# Side-chain swaps in a nanobody against S-ribosylhomocysteine lyase

The target was S-ribosylhomocysteine lyase from Candidatus Bathyarchaeota archaeon.

Target sequence: MQLESFSLDHTKIKAPYVRLSKRVAVPGSSYEISTFDFRLRTPNTELLTPKVTHSLEHLFAVALRAEFEEHQRDLQVLDVSPMGCRTGYYLTVLNPAGALPLSRATEAVRAMLPEALEIRELPGARLEMCGAYREHDFEQAREEIVRLTREEIVSLEKPPLLG

Starting nanobody, numbered sequentially along the chain: QVQLQESGGGLVQAGGSLRLSCAASGNILSFFYTGWYRQAPGKEREFVAGIINDIIIGYADSVKGRFTISRDNAKNTVYLQMNSLKPEDTAVYYCAVALDYRRLGIDELDYWGQGTQVTVSS

The predicted pose of the binder on its target:
Amino acid sequence: MQLESFSLDHTKIKAPYVRLSKRVAVPGSSYEISTFDFRLRTPNTELLTPKVTHSLEHLFAVALRAEFEEHQRDLQVLDVSPMGCRTGYYLTVLNPAGALPLSRATEAVRAMLPEALEIRELPGARLEMCGAYREHDFEQAREEIVRLTREEIVSLEKPPLLG
Amino acid sequence: QVQLQESGGGLVQAGGSLRLSCAASGNILSFFYTGWYRQAPGKEREFVAGIINDIIIGYADSVKGRFTISRDNAKNTVYLQMNSLKPEDTAVYYCAVALDYRRLGIDELDYWGQGTQVTVSS
Repeated sequence: MQLESFSLDHTKIKAPYVRLSKRVAVPGSSYEISTFDFRLRTPNTELLTPKVTHSLEHLFAVALRAEFEEHQRDLQVLDVSPMGCRTGYYLTVLNPAGALPLSRATEAVRAMLPEALEIRELPGARLEMCGAYREHDFEQAREEIVRLTREEIVSLEKPPLLG
Repeated sequence: QVQLQESGGGLVQAGGSLRLSCAASGNILSFFYTGWYRQAPGKEREFVAGIINDIIIGYADSVKGRFTISRDNAKNTVYLQMNSLKPEDTAVYYCAVALDYRRLGIDELDYWGQGTQVTVSS
């Protein structure tokens, strides 16, 4: 079985962007689970440090959930997980089928960034809350978010594929 | 080891009501997905109702408007309220859970209960 990300031609992509990685129907339901690829750094050129990656994971998990609760209550963020290459995040959302096209997911990502900057204390960075509570760099994570707010985050409808 | 136990089944006249409960035993964390399924004699097990966290994700068309799934977070228990029962609802009812959003197909669920019989007489 081949991971969807292995089909992506990483040499032809420039960050930042959001793309749809996959959708999976929830059996017996009008709901689906949508996974989006939020890429912050261009692959194979620059990486987030492990500490920044971990801090951003916590900030995005809070901010993206807040964005949906304020604007679309029938959506639920299930997971925000960093990519192994430390260039981005997989965002996994439970949504009614058809309710979260890529353009709306991209808008939510754009909207959550200034909300994430309003967070004054890194969420979930205590021993009892986090398995690696010392692995954070809140200030550099905030600087990364500031950079992202100054860039156009592209809705990448047709990602370049290998083959 | 997690064990799920359904309760609340039994014999009921058509038009009647039953409430099924799905409770876990042991030292149990919250489940991500809980679904109710049923299997009539000679038929395959079919989806009845499901809930993910606090979102009711759906009902089988044959039970919409008559059955209600709900969750009591304090008791970590999921219920299926079954109203206006019909003889066609006669089946063994199972609850099943998934711990993870990646494994929601009927053949992928993490734990199944042993089932409770519901018999609806005409």

All structures and binding changes described here were computed, and none was measured.

## Y101G

The first mutant removed the side chain of Tyr101 in the binder's CDR3 loop, which lay against the target's strand residues Ile33, Leu78 and Thr92. The prediction was a severe impairment relative to the parent, the best design so far. No reliable binding geometry emerged, but glycine presumably left bare the largely nonpolar patch that the ring had covered.

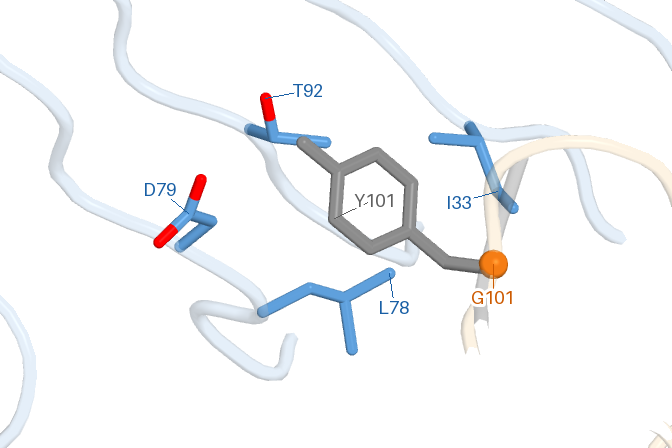
Y101G is laid onto the parent's pose near target Ile33, Leu78, Asp79 and Thr92, with the old side chain gray, the new residue orange and the target blue. Only one of the repeated predictions is pictured each time, with dashes for its possible hydrogen bonds; the text counts only contacts that most of the models share.

## F32M

This swap put methionine in place of CDR1 Phe32, which rested on target Leu78. Its predicted effect was a looser hold, and the mutant could not be placed with confidence. Both residues are hydrophobic, so the flat, rigid shape of the ring probably mattered.

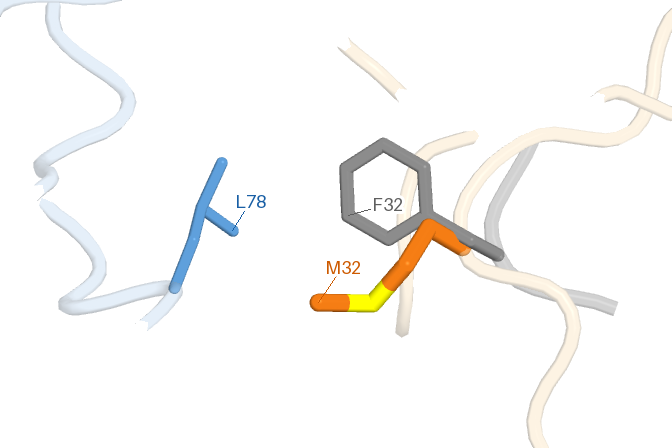
F32M is shown beside target Leu78.

## F32M+N53V

The same swap beside target Leu78 was paired with valine at CDR2 Asn53, which had touched and hydrogen-bonded to target Gln76. Relative to the parent, the pair greatly weakened the computed association, and no dependable pose was found. The loss exceeded that from F32M alone, plausibly because a valine side chain cannot form the amide's hydrogen bond.

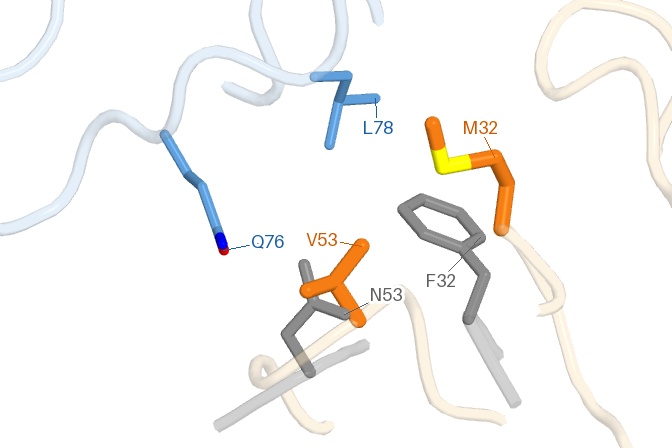
F32M+N53V is shown with target Gln76 and Leu78.

## L104K

CDR3 Leu104, which leaned on Val26 in a target loop, became lysine. With this swap the binder was expected to bind worse. Lys104 found no lasting partner and binder Tyr101 lost target Leu78, although binder Phe32 gained target Ile33. A charged side chain was probably a poor match for the nonpolar valine.

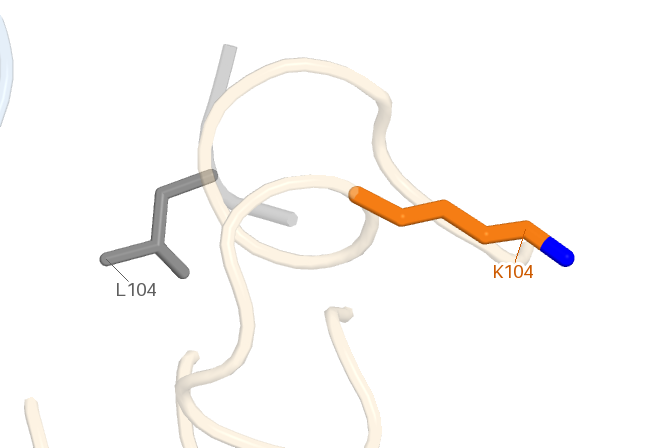
L104K is shown with the parent laid onto the new pose and no target residue close enough to draw.

## G58Y+L104P

CDR2 Gly58, which grazed target Ser29, became tyrosine, while binder Leu104, against target Val26, became proline. A large impairment was predicted, with no trustworthy pose. Proline may have distorted CDR3, or tyrosine may have crowded the target loop, but the effects could not be separated.

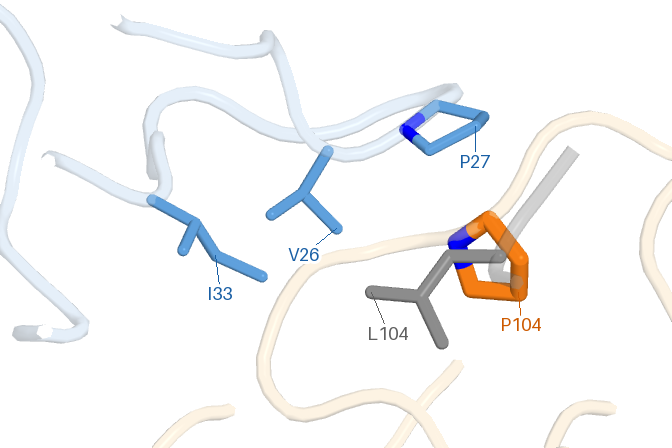
L104P is laid onto the parent's pose near target Val26, Pro27 and Ile33.

## Y101N+L104G

This mutant shrank both binder Tyr101, which covered target Ile33, Leu78 and Thr92, and binder Leu104, which met target Val26. The modelled hold became far looser. The binding geometry was uncertain, but the result agreed with the earlier suggestion that CDR3 needed nonpolar bulk at these sites.

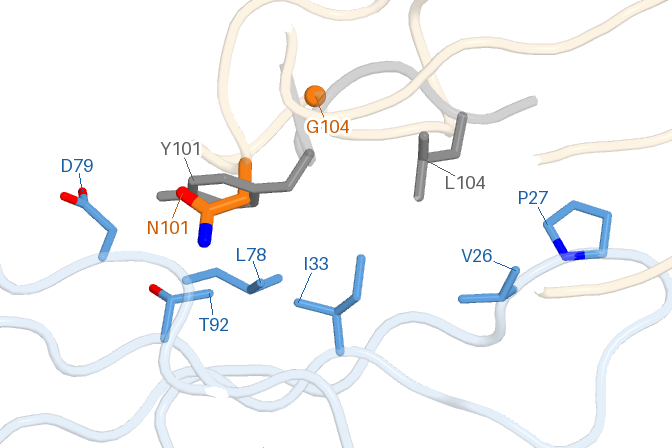
Y101N+L104G is shown with target Val26, Pro27, Ile33, Leu78, Asp79 and Thr92.

## I55L+R102P

Leucine replaced CDR2 Ile55, which sat against target Tyr31 and Gln76, and proline replaced CDR3 Arg102, which brushed target Asp79. Together they weakened the predicted association and left the pose unresolved. Proline, which removes the charge and restricts the backbone, was the more drastic swap, though neither was tested alone.

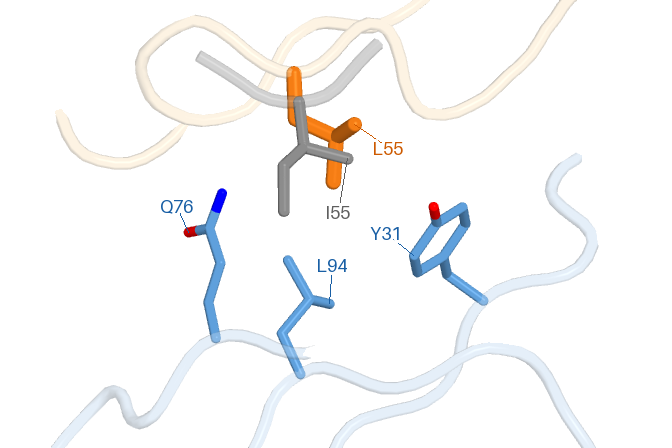
I55L is shown with target Tyr31, Gln76 and Leu94.

## Y33L

CDR1 Tyr33, which had no persistent contact with the target, became leucine. The mutant was expected to bind better, and it became the parent. Leu33 made no stable contact either, but binder Ile52 now reached target Val26, and binder Ile55 reached target Asp74. The benefit may have been indirect, with the smaller side chain letting CDR2 settle closer.

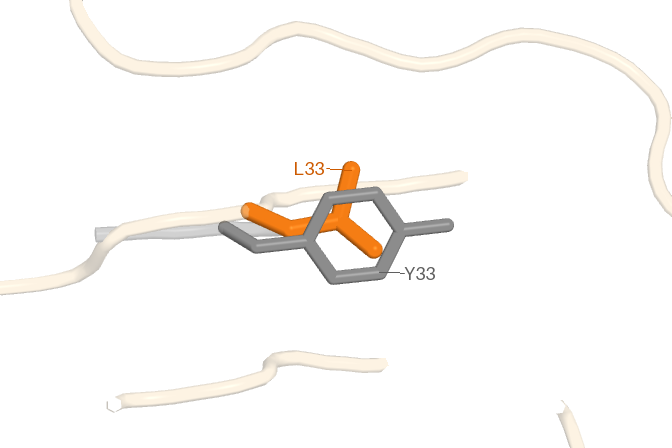
Y33L is shown with no target residue near enough to draw.

## I56V+E108G

On the Leu33 parent, valine replaced CDR2 Ile56, which skimmed target Tyr31, and glycine replaced CDR3 Glu108, which had no regular target partner. The prediction was an impairment. Neither new residue engaged the target consistently. Binder Leu33 gained target Val26 while binder Ile55 lost target Asp74, an exchange that did not clearly explain the decline.

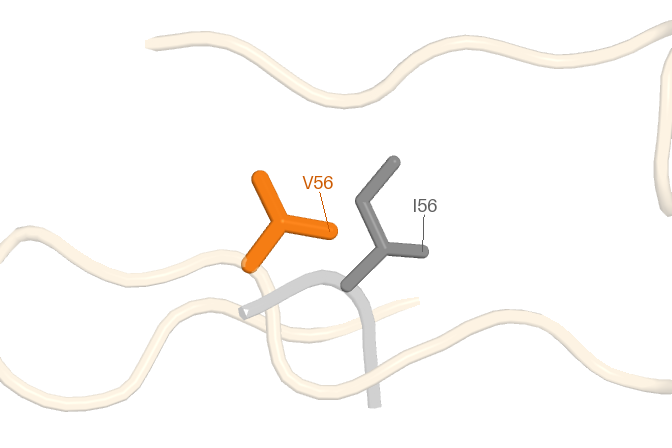
The I56V swap of I56V+E108G is shown with no target residue in drawing range.

## I56V

Binder Ile56, at the edge of target Tyr31, was next shortened to valine alone. The computed hold was about the same, and the parent was retained. Val56 kept the faint contact, so the lost carbon appeared dispensable. This implicated E108G in the preceding loss, alone or in combination, perhaps because glycine made CDR3 more flexible.

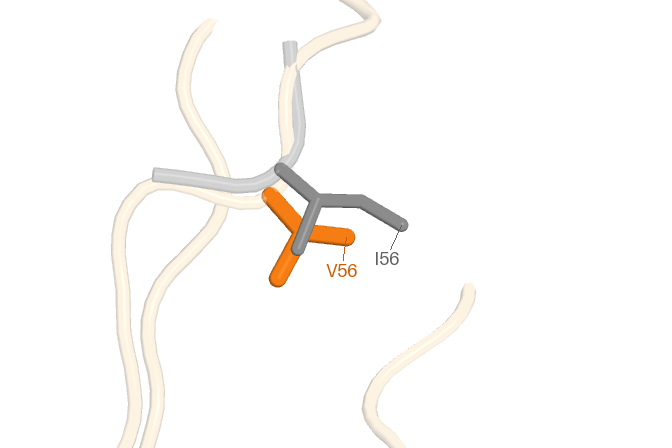
I56V is shown with no target residue close enough to include.

## G105S

CDR3 Gly105, in glancing contact with target Pro27, became serine. Relative to the parent, the predicted association hardly changed, and the swap was not kept. Ser105 met Pro27 just as lightly, suggesting room for a small side chain but little for it to grip.

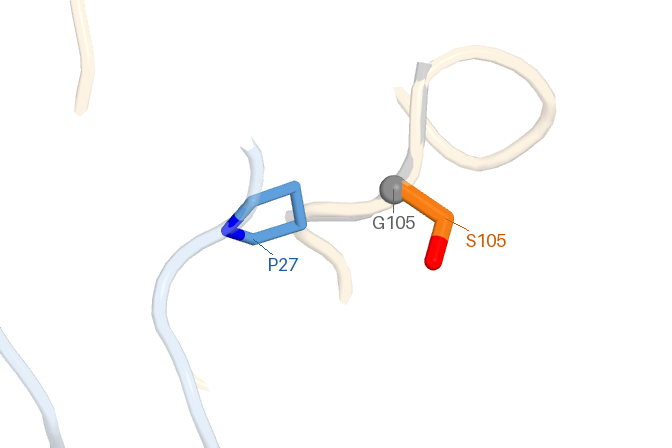
G105S is shown beside target Pro27.

## I55Y

Binder Ile55, now lying against target Tyr31, Asp74 and Gln76, became tyrosine. This mutant was predicted to bind better and became the parent, carrying Y33L+I55Y.

Tyr55 itself only brushed target Tyr31 and Gln76, but its neighbours rearranged. Binder Ile56 settled on target Tyr31 and Leu94, and framework Phe47 moved from target Gly28 to Pro27. Binder Ile52 lost target Leu94, and binder Ile57 lost its backbone hydrogen bond to target Ser29. The gain seemed to come from redistributed packing more than from the ring's own contacts.

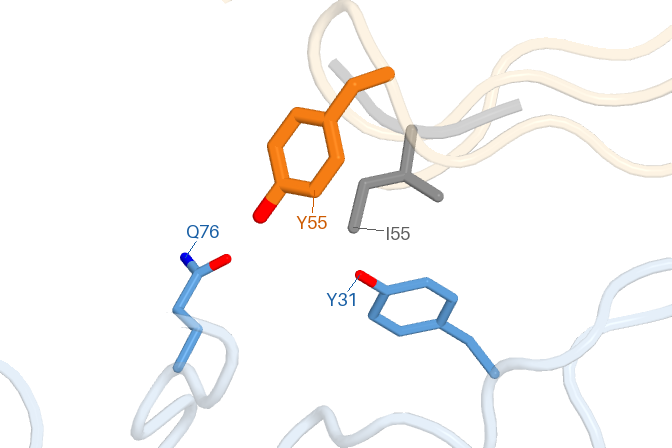
I55Y is shown near target Tyr31 and Gln76, with the previous parent laid onto the new pose.

## Y55R+Y59W

Arginine replaced binder Tyr55, which lightly touched target Tyr31 and Gln76. Tryptophan replaced CDR2 Tyr59, whose backbone was hydrogen-bonded to that of target Gly28. A severe impairment was predicted.

The binder shifted, with Arg55 bonding to the backbone of target Arg73 and Trp59 merely grazing Gly28. Binder Phe47 gained target Gly28 and Ser29, and binder Ile52 regained target Leu94, but binder Ile56 left target Tyr31 and Leu94. Losing that packing and the Gly28 bond probably outweighed the gains, though neither swap could be blamed individually.

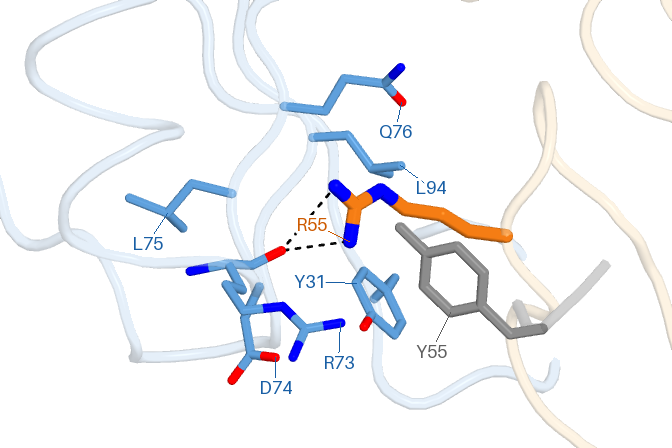
Y55R is shown with target Tyr31, Arg73, Asp74, Leu75, Gln76 and Leu94.

## I56V+G58D

Binder Ile56, seated on target Tyr31 and Leu94, became valine. Binder Gly58, which skirted target Pro27, Gly28 and Ser29, became aspartate. The predicted hold tightened, and both swaps joined the parent.

In a shifted pose, Val56 kept the isoleucine's partners. Asp58 hydrogen-bonded to target Ser29 and Ser30, including the Ser30 backbone, and rested against target Tyr31. Binder Leu33 reached target Val26, framework Tyr37 bonded to the backbone of target Pro27, and binder Phe47 returned from Pro27 to Gly28. The hydrogen bonds from binder Tyr59 to target Gly28 and from binder Tyr101 to target Asp79 were lost.

Aspartate was the likelier source of the gain, since a short carboxylate suits a loop offering hydroxyl and backbone donors. I56V alone had been neutral, although on an earlier parent in which that residue was less engaged.

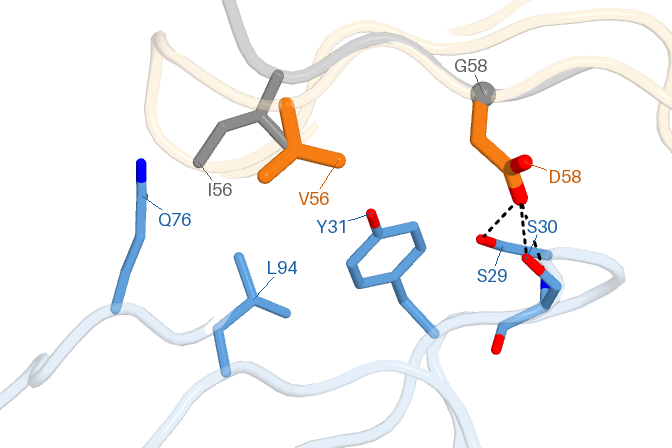
I56V+G58D is shown near target Ser29, Ser30, Tyr31, Gln76 and Leu94, with the previous parent laid onto the new pose.

## I52L+Y55M

Leucine replaced CDR2 Ile52, which nestled among target Val26, Tyr31 and Leu94, and methionine replaced binder Tyr55, now against target Gln76. The computed association was essentially unaltered, so the parent stayed. Leu52 kept the same partners, while Met55 only grazed Gln76. Binder Phe32 gained target Val26 and Leu94 as binder Leu33 lost Val26. The nonpolar surface apparently accepted more than one packing arrangement.

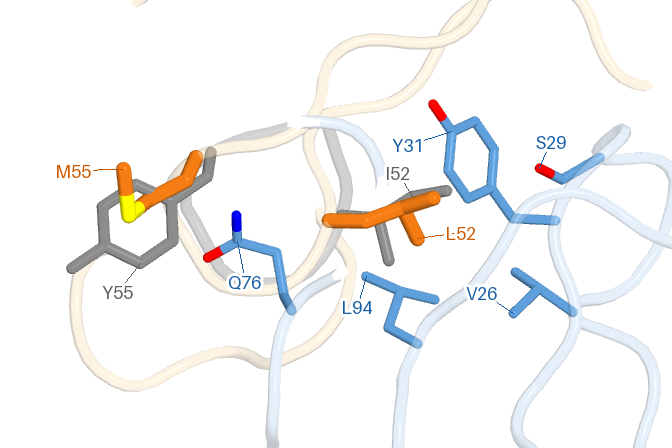
I52L+Y55M is shown with target Val26, Ser29, Tyr31, Gln76 and Leu94.

## D58M

Binder Asp58, bonded to target Ser29 and Ser30 and touching Tyr31, became methionine. The mutant was expected to bind far worse. The pose shifted, and Met58 lay against target Val26, Tyr31 and Leu94. Binder Ile52 lost Val26 and Tyr31, and binder Leu33 also lost Val26. Methionine apparently gave up the hydrogen bonds only to compete for surface that was already covered.

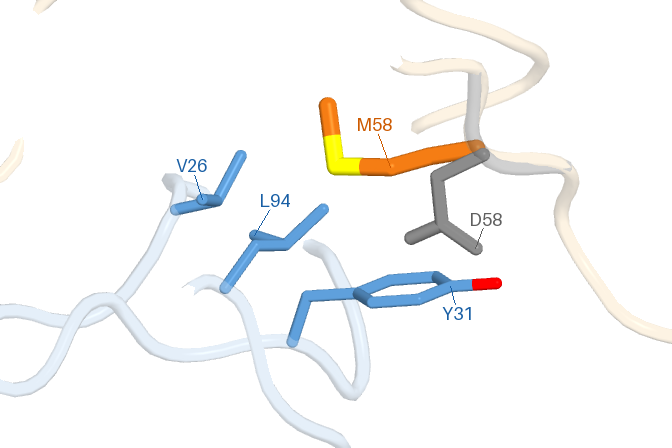
D58M is shown near target Val26, Tyr31 and Leu94, with the parent laid onto the new pose.

## G105S on the Asp58 parent

Serine again replaced binder Gly105, which now lay just within reach of target Val24. The prediction was a wash, and the swap was set aside. Ser105 brushed target Pro27 instead, consistent with a peripheral position that contributed little in either parent.

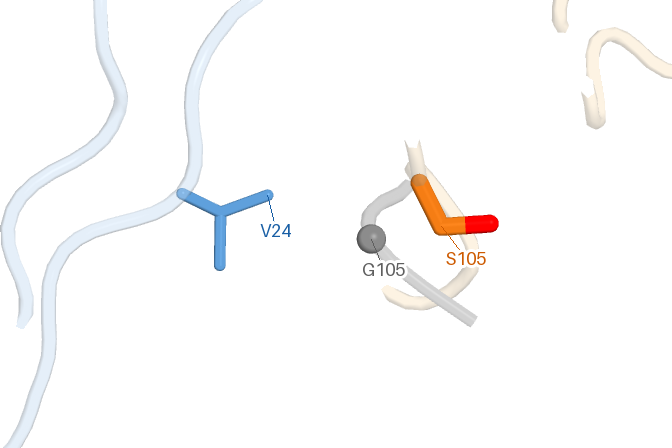
G105S is shown beside target Val24.

## Y101F

This swap removed the hydroxyl from binder Tyr101, still on target Ile33, Leu78 and Thr92. The modelled hold was neither appreciably tighter nor looser, and the parent was kept. Phe101 preserved the packing, and binder Arg102 gained a salt bridge to target Asp79. Set beside the glycine mutant, this suggested that the ring mattered more than its hydroxyl.

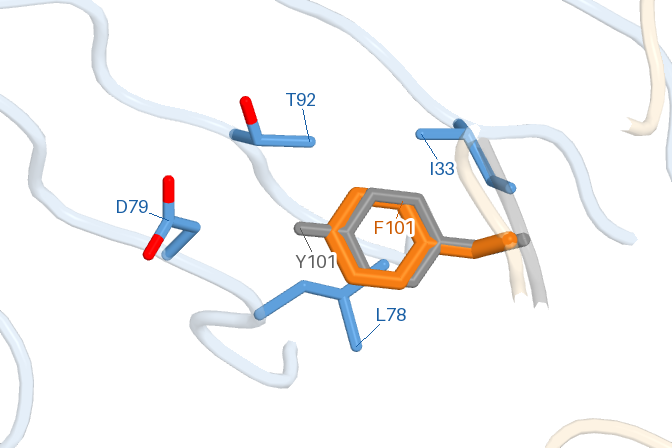
Y101F is shown with target Ile33, Leu78, Asp79 and Thr92.

## The resulting design

The best design carried Y33L+I55Y+I56V+G58D. It was predicted to bind far better than the starting nanobody, and its interface was modelled with confidence.

Final sequence: QVQLQESGGGLVQAGGSLRLSCAASGNILSFFLTGWYRQAPGKEREFVAGIINDYVIDYADSVKGRFTISRDNAKNTVYLQMNSLKPEDTAVYYCAVALDYRRLGIDELDYWGQGTQVTVSS

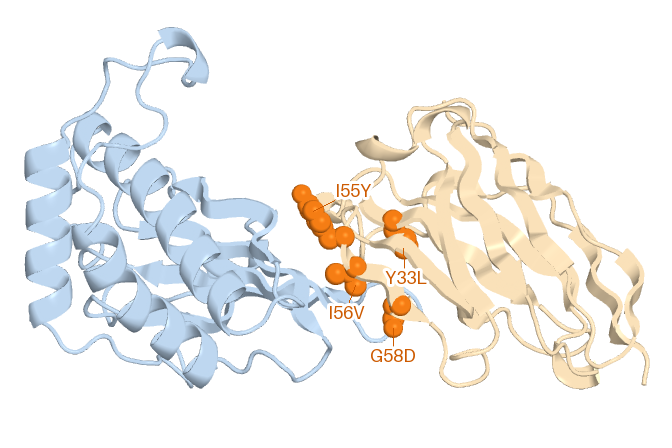
The whole final complex is shown with the target pale blue, the binder pale orange and the side chains that differ from the start as orange spheres.

## What the target wanted from a binder

The predictions favored nonpolar cover over the target's strands and the adjoining Val26 and Tyr31. On the binder, that meant aromatic rings at 32 and 101 against target Ile33 and Leu78, branched aliphatic side chains at 52 and 56 against target Tyr31 and Leu94, and leucine at 104 against target Val26. Leucine was preferred to tyrosine at binder position 33, and tyrosine to isoleucine at 55, apparently through effects on their neighbours.

They also favored polar partners around this patch, above all binder Asp58 for target Ser29 and Ser30. The best design supplemented it with hydrogen bonds from binder Asn53 to target Gln76 and from binder Tyr37 to the backbone of target Pro27.

The clearest things to avoid in the binder were glycine at 101, lysine at 104 and methionine at 32 or 58. Valine at 53, glycine at 108, prolines at 102 or 104 and Y55R+Y59W were also disfavored, although that evidence came only from paired swaps.